The target is the universal stress protein UspA from Youngiibacter.

Target sequence: MYKKILVATDGSDYSKRAFEVALEMAKRFQSELEILHVIQDYMKGESNVEVRITKEQVEAVSKEIMERTKGEADTGEISITTKTAFGYPASVIIEEANFGFDLVVMGTKGHGPWGGAIMGSVTQRVAGATVCPVLVVK

Starting minibinder: MRRVRRVRGPRGLEVEAIEEDGRRRAELGLTPDAEDVVEFRVDLERLRRDPALRASQALLFEVLQAAFPPR

Structure prediction before any mutation:
Amino acid sequence: MYKKILVATDGSDYSKRAFEVALEMAKRFQSELEILHVIQDYMKGESNVEVRITKEQVEAVSKEIMERTKGEADTGEISITTKTAFGYPASVIIEEANFGFDLVVMGTKGHGPWGGAIMGSVTQRVAGATVCPVLVVK
Amino acid sequence: MRRVRRVRGPRGLEVEAIEEDGRRRAELGLTPDAEDVVEFRVDLERLRRDPALRASQALLFEVLQAAFPPR
Repeated sequence: MYKKILVATDGSDYSKRAFEVALEMAKRFQSELEILHVIQDYMKGESNVEVRITKEQVEAVSKEIMERTKGEADTGEISITTKTAFGYPASVIIEEANFGFDLVVMGTKGHGPWGGAIMGSVTQRVAGATVCPVLVVK
Repeated sequence: MRRVRRVRGPRGLEVEAIEEDGRRRAELGLTPDAEDVVEFRVDLERLRRDPALRASQALLFEVLQAAFPPR
């Protein structure tokens, strides 16, 4: 039984489909749902650009991703929260999942027929490292 | 030497592009006494190479492309 579900999103069609599956599960299990969007923060790199932005503007940057993820879905009476965090996406998702979540739902990148079905690197790392179940949605 | 440029980013965001001592900084809508400022670092070349990463931060990528266009 899944009381609290974490959905990771990057605003892609893959993550939108993942949200739709998670929402359906939340309706059936009467779960709370958190949508997590991670903005990658690089501590070091030759191509680094330092970004300075207000907290309000961070929320605006993330708002589009959250709206795209939810789309026109009928959320009903499900308790849905959103969270924006900074860091390496897999690490942040793994850390968040360890604080009271029963399921992580994520999209897969997917590939064309000749590239095979390759999960994105973030999804692979999360699935390999979290202690709670991970549902990967194609 | 410090170079400062103001550019119009996507969705009406005003971006100040700063280059100093080989370092690059983008400031979004800040005043000298702005509060609640968040600072983080973006690997712009990684965003240029990685479509999945770029999609997860599309607005920021567009801002940084405007501030520091490719050569």

All structures and binding outcomes here are computer predictions, not measurements.

The first candidate changes the starting design, our initial reference, by F40M/S56E. Binder F40 rests against target I39, D41, V51 and F86, while binder S56 touches target D10 and hydrogen-bonds through its backbone to H37. Against the target, the pair makes for an essentially unchanged predicted binder, so the reference stays. M40 keeps the backbone bond to target V51 and packs against D41 and V58, suggesting that another hydrophobic residue can serve here. E56 sits near the like-charged target D10, with no evident net cost.

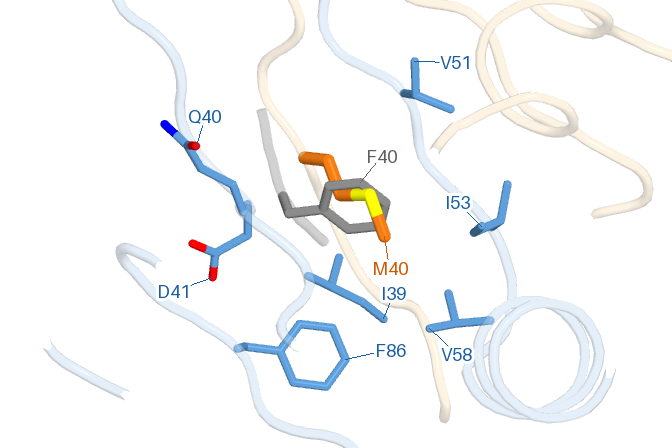
F40M near target I39, D41, V51, V58 and F86, with the old side chain gray, the new one orange and target residues blue. Only one of the repeated predictions is pictured each time, with dashes for its possible hydrogen bonds; the text counts only contacts that most of the models share.

Next comes V37I/L44G. Binder V37 touches target R52, and binder L44 packs against target V49 and shares a backbone bond with S47. Under these mutations, predicted binding is far worse, and no reliable pose emerges. Glycine removes a hydrophobic contact and may loosen the binder's first helix, but the larger isoleucine could also contribute.

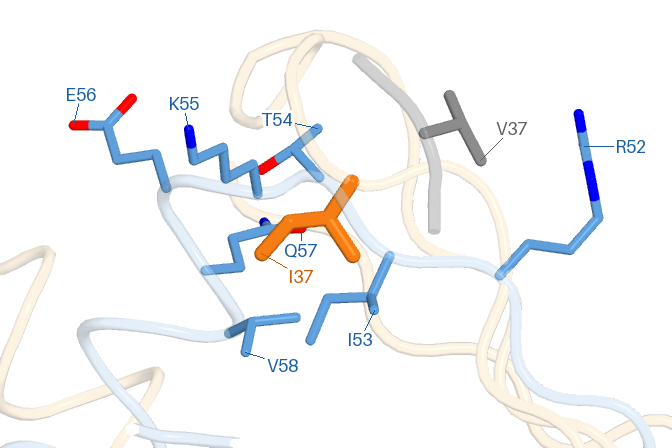
V37I overlaid on the reference pose, near target R52, I53 and T54.

A26Q/E27D alters the binder's third strand, where A26 makes backbone bonds with target E50 and R52, and E27 forms a salt bridge with that arginine. The variant's modelled interaction loses a great deal of strength against the reference, and its placement is uncertain. The shorter aspartate may reach the arginine poorly, or glutamine may fit badly in the paired strands.

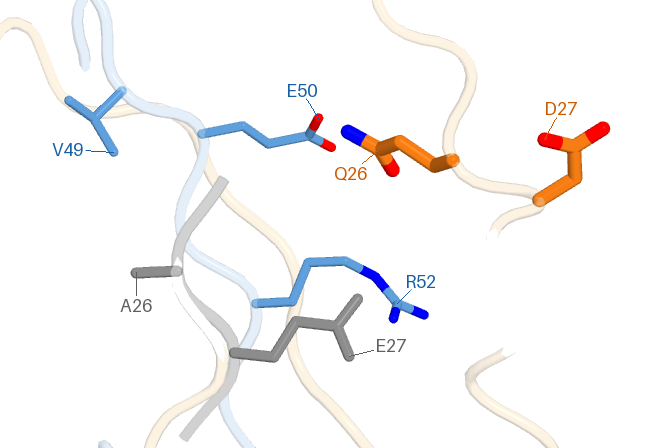
A26Q/E27D overlaid on the reference pose, near target V49, E50 and R52.

A26E changes only the alanine that pairs with target E50 and R52. Its predicted effect on binding is detrimental, again without a dependable pose. A long, charged side chain may be awkward near target V49 and the acidic E50.

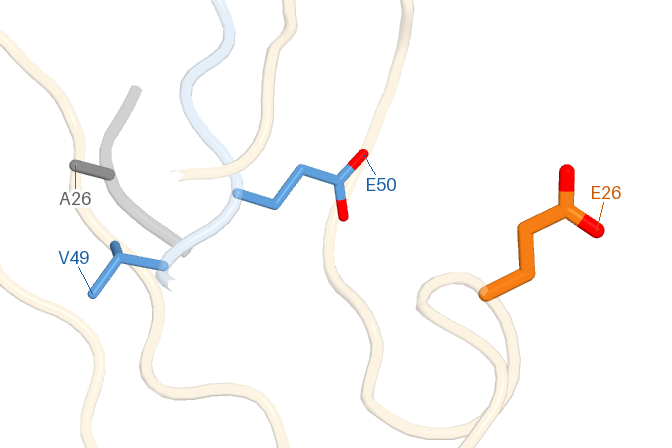
A26E overlaid on the reference pose, near target V49 and E50.

A26V/V42P combines that position with binder V42, a loop residue whose backbone bonds to target V49. The pair makes for a better predicted binder and becomes the reference. Both residues keep their backbone bonds, and P42 adds packing against target V51. Valine suits strands and proline stiffens loops, so either might help hold the binding shape; their contributions cannot be separated.

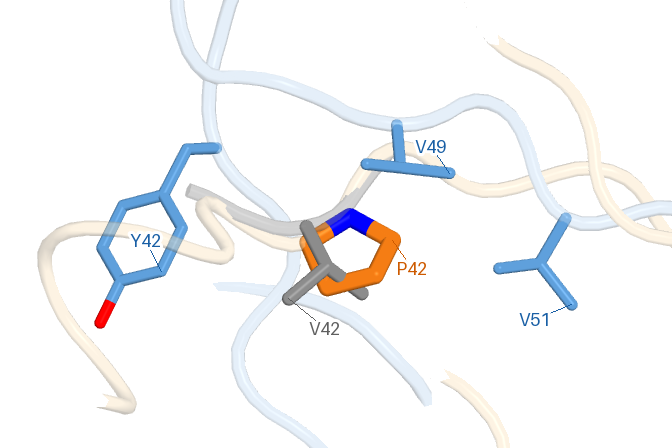
V42P with target Y42, V49 and V51.

R24S replaces a binder arginine that packs against target V49 and hydrogen-bonds to the backbones of S47 and E50. Under R24S, predicted binding is worse. Serine retains the V49 and E50 contacts and adds a backbone bond to target N48, but the S47 bond goes, as does the bond from binder P42 to target V49. Arginine's reach may help organize this region.

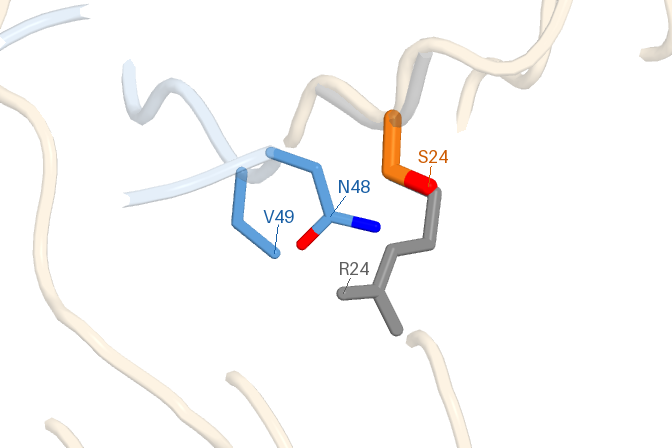
R24S near target N48 and V49, with the old binder overlaid on the new pose.

V38T acts on the binder's fourth strand, where valine pairs with the backbone of target I53 and touches V58 and F86. The variant's modelled interaction keeps about the strength of the reference, and the mutation is not retained. Threonine loses the V58 contact but preserves the others, probably because it shares valine's branched shape.

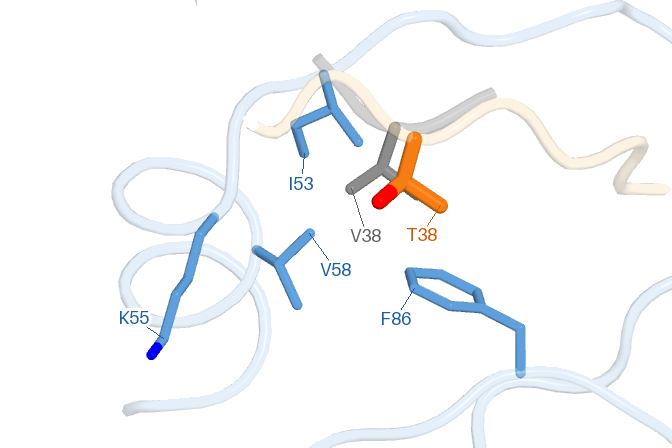
V38T with target I53, K55, V58 and F86.

A58G changes a binder loop residue with no consistent target contact. The predicted effect is favorable, and this candidate becomes the reference. G58 only grazes target H37, V61 and I65, but its neighbors gain contacts: binder A55 hydrogen-bonds to target H111, Q57 packs against target Q40, and L59 makes a backbone bond with target V61. Glycine's flexibility plausibly lets the segment settle closer.

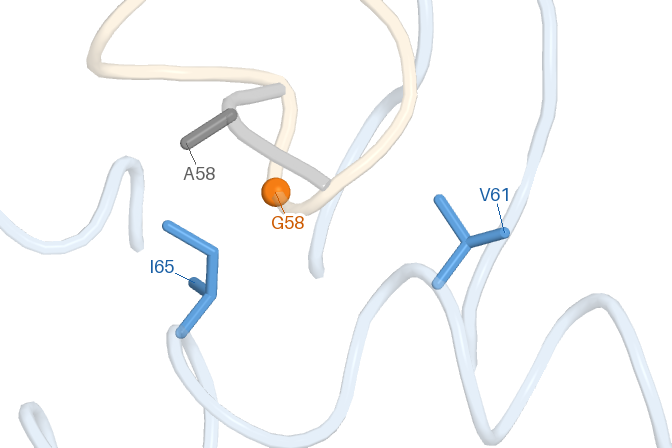
A58G with target V61 and I65.

V38T is now tried with G58 present, the binder's valine still contacting target I53, V58 and F86. Here it makes for a better predicted binder and joins the reference. As before, threonine keeps the I53 backbone bond and F86 packing while losing V58. The contacts do not explain the gain, which may depend on the background.

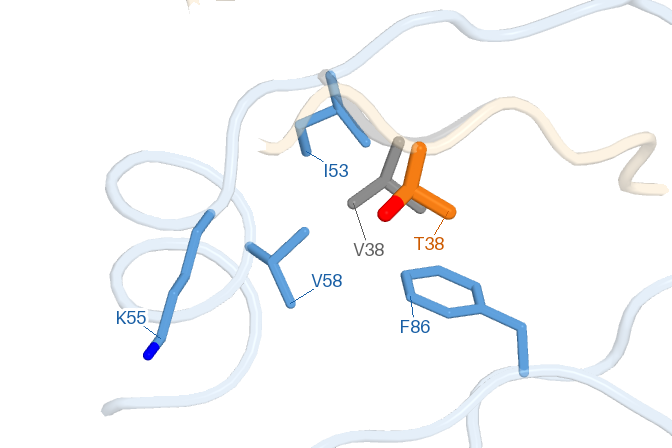
V38T in the G58 background, with target I53, K55, V58 and F86.

F40K replaces the binder ring that contacts target I39, D41, V51, I53 and F86. Under F40K, predicted binding is far worse, with no trustworthy pose. Since methionine was tolerated in an earlier pair, the likely problem is placing a charge in this largely hydrophobic patch.

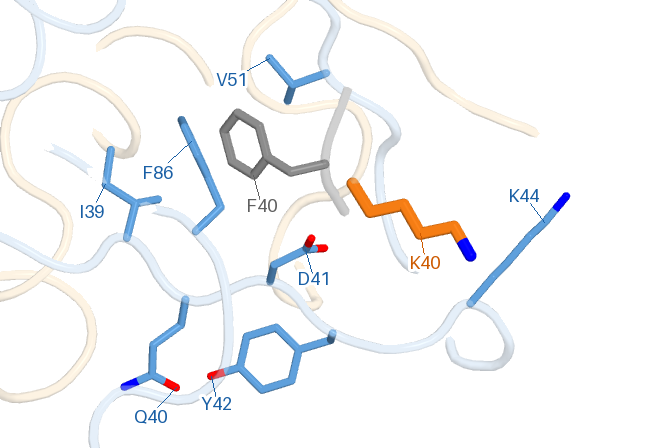
F40K overlaid on the reference pose, near target I39, D41, V51 and F86.

In E39R/A55S, the binder glutamate being replaced lies against target E50 and R52, and the alanine against target H111. The variant's modelled interaction is much weaker than the reference's. S55 still touches the histidine, but R39 now meets the like-charged target R52, and binder F40 loses contact with target I39 and I53. Repulsion is a plausible cause, although the serine is not tested alone.

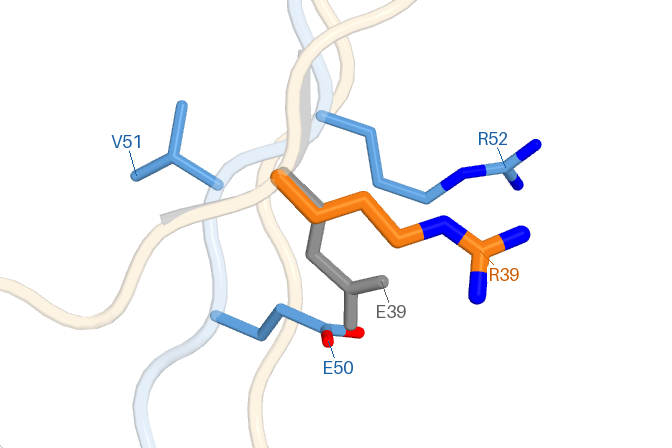
E39R with target E50, V51 and R52.

Q57F replaces a binder glutamine that hydrogen-bonds to the backbones of target V38 and Q40 and packs against I39 and Q40. Its predicted effect is strongly detrimental. Phenylalanine keeps the packing but cannot make those bonds, and binder F40 again loses target I39 and I53. This stretch of target backbone appears to need a polar partner.

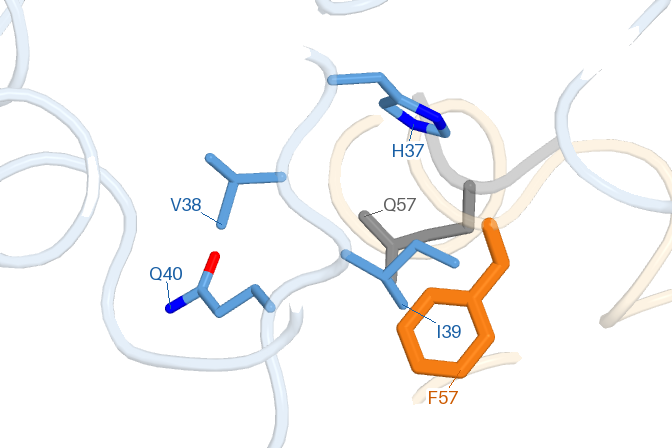
Q57F with target H37, V38, I39 and Q40.

R11Y changes a binder loop residue that forms a salt bridge with target E64. It makes for a far worse predicted binder. Tyrosine only brushes the glutamate and has no positive charge to offer, so the lost bridge is the likely reason.

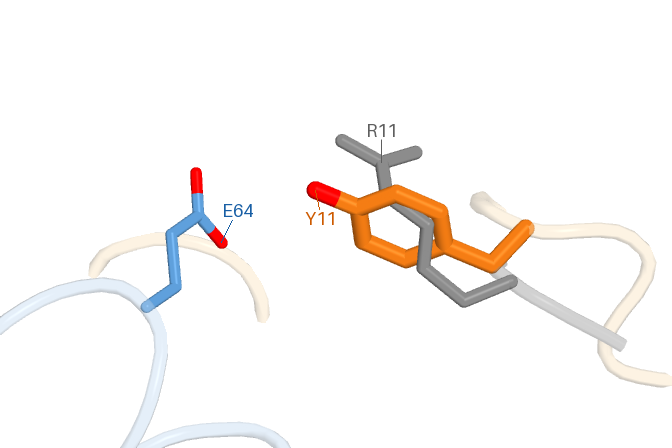
R11Y with target E64.

A55V alters the alanine in the binder's second helix that rests against target H111. Under A55V, predicted binding is far worse, and the pose is unresolved. Valine is bulkier and less suited to helices, so crowding or distortion could be responsible.

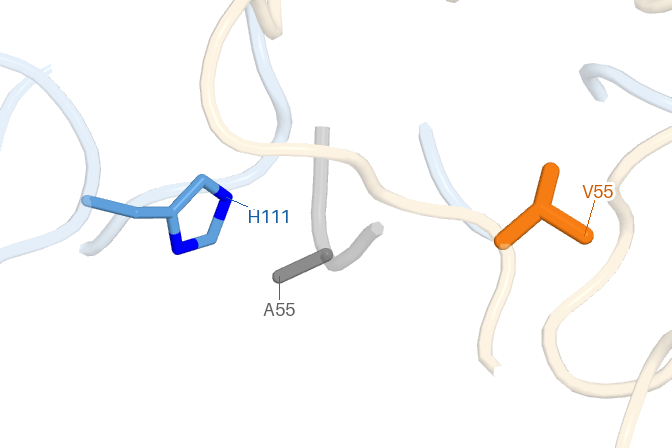
A55V overlaid on the reference pose, near target H111.

F68V changes a residue near the binder's C-terminus that only lightly touches target V49. The variant's modelled interaction loses strength against the reference. V68 makes no lasting target contact, and backbone bonds disappear from binder R24 to target E50 and from binder R41 to target Y42. The ring may support the binding surface indirectly.

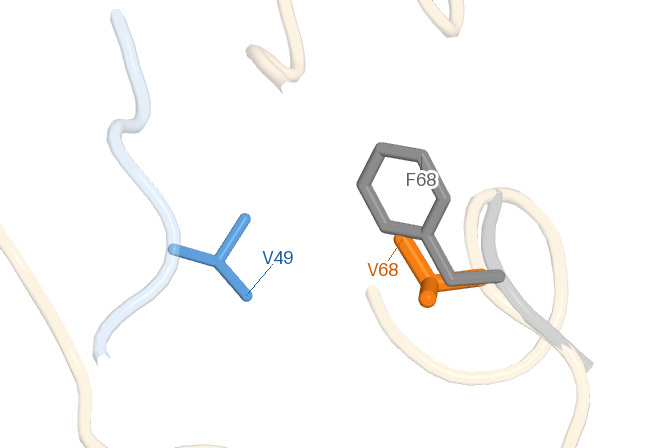
F68V with target V49.

G29A adds a methyl group to a binder loop position that skims target T54 and Q57. The predicted effect is detrimental. Alanine still brushes Q57, but binder L28 loses its backbone bond to target T54, and binder L30 its packing against target I53. The turn may need glycine's conformational freedom.

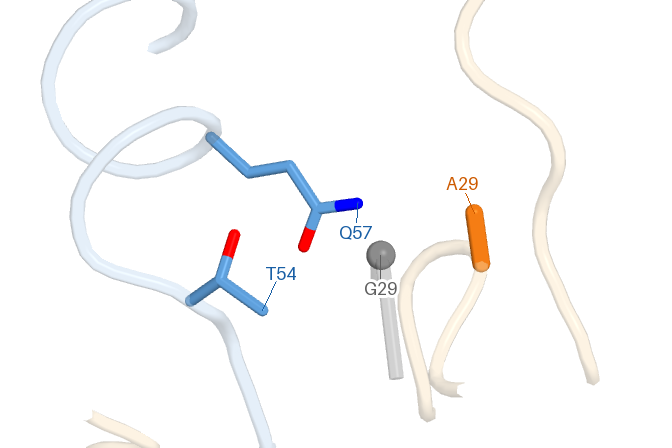
G29A with target T54 and Q57.

P42K replaces the binder proline lying against target V51. It makes for a far worse predicted binder, with no reliable placement. Both valine and proline are accommodated here, suggesting that the site prefers a compact nonpolar residue to a long charged one.

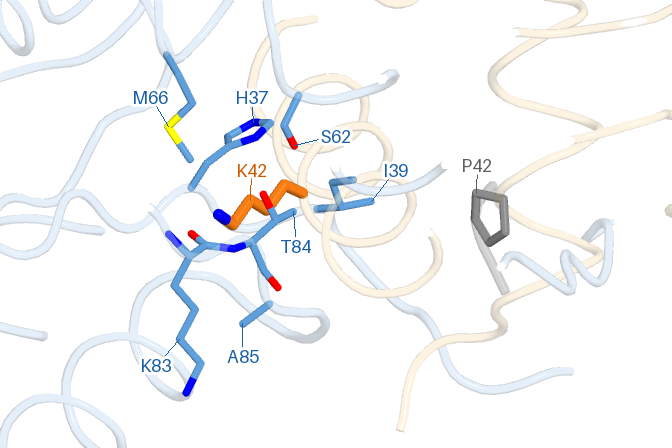
P42K overlaid on the reference pose, with target H37, I39, S62 and M66 among the residues drawn.

L59P changes a leucine in the binder's third helix that both packs against target V61 and bonds to its backbone. Under L59P, predicted binding is far worse. Proline keeps the packing but loses the hydrogen bond, probably because it lacks a backbone NH or distorts the local backbone.

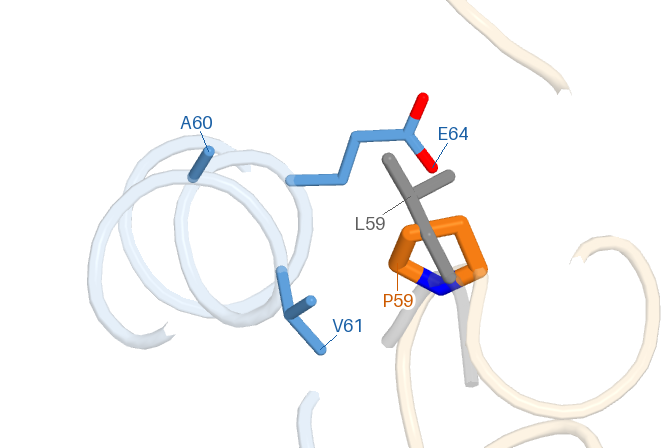
L59P with target A60, V61 and E64.

In R41K/D43S, binder R41 starts with backbone bonds to target D41 and Y42, packing against K44 and a salt bridge to E50; binder D43 touches target Y42. The variant's modelled interaction keeps roughly the strength of the reference, which stays in place. K41 retains the backbone bonds and adds one to target S47, but only packs against E50, while S43 still touches Y42. Binder R46 gains a salt bridge with target E46, so gains and losses may balance.

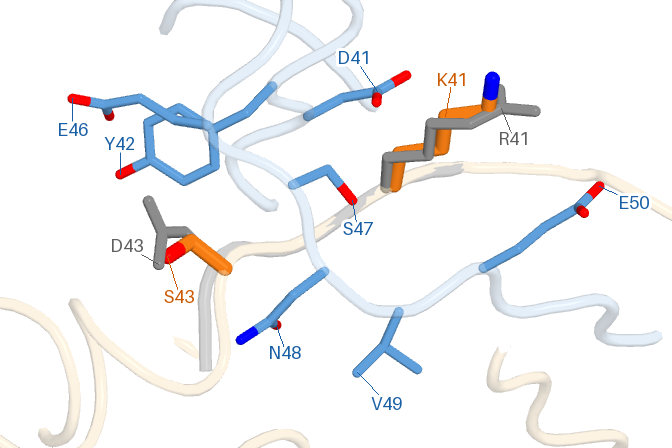
R41K/D43S with target D41, Y42, E46, S47 and E50.

The best design overall carries A26V/V38T/V42P/A58G. It is predicted to bind far better than the start, and its interface is modelled with confidence.

Final sequence: MRRVRRVRGPRGLEVEAIEEDGRRRVELGLTPDAEDVTEFRPDLERLRRDPALRASQGLLFEVLQAAFPPR

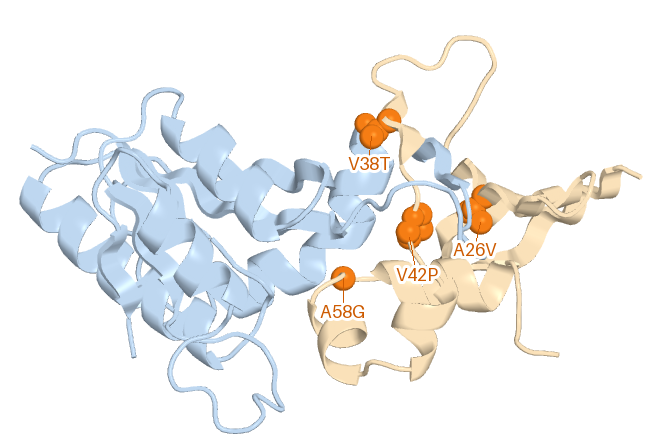
The final complex, with the target pale blue, the binder pale orange and side chains that differ from the start as orange spheres.

For this target, the predictions favor a binder whose two strands pair with the backbone of target E50 to T54, through binder positions 24, 26, 28, 38 and 40. Along these strands, they favor arginine at 24, valine at 26 and threonine at 38, though valine's benefit is seen only together with P42 and threonine's only with G58 present. Binder position 40 wants a large hydrophobic side chain against target I39, V51, I53 and F86, and position 42 a compact nonpolar one against V51.

Around this core, the predictions favor a positive charge at binder 11 for target E64, glutamates at binder 27 and 39 beside target R52, and glutamine at binder 57 for the backbone of target V38 and Q40. They also favor a small alanine at binder 55 against target H111, leucine at 59 against target V61, glycines at 29 and 58, and the supporting ring at 68. They argue against lysine at binder 40 or 42, glutamate at 26, aromatic replacements at 11 or 57, valine at 55, proline at 59 and, less certainly, arginine at 39.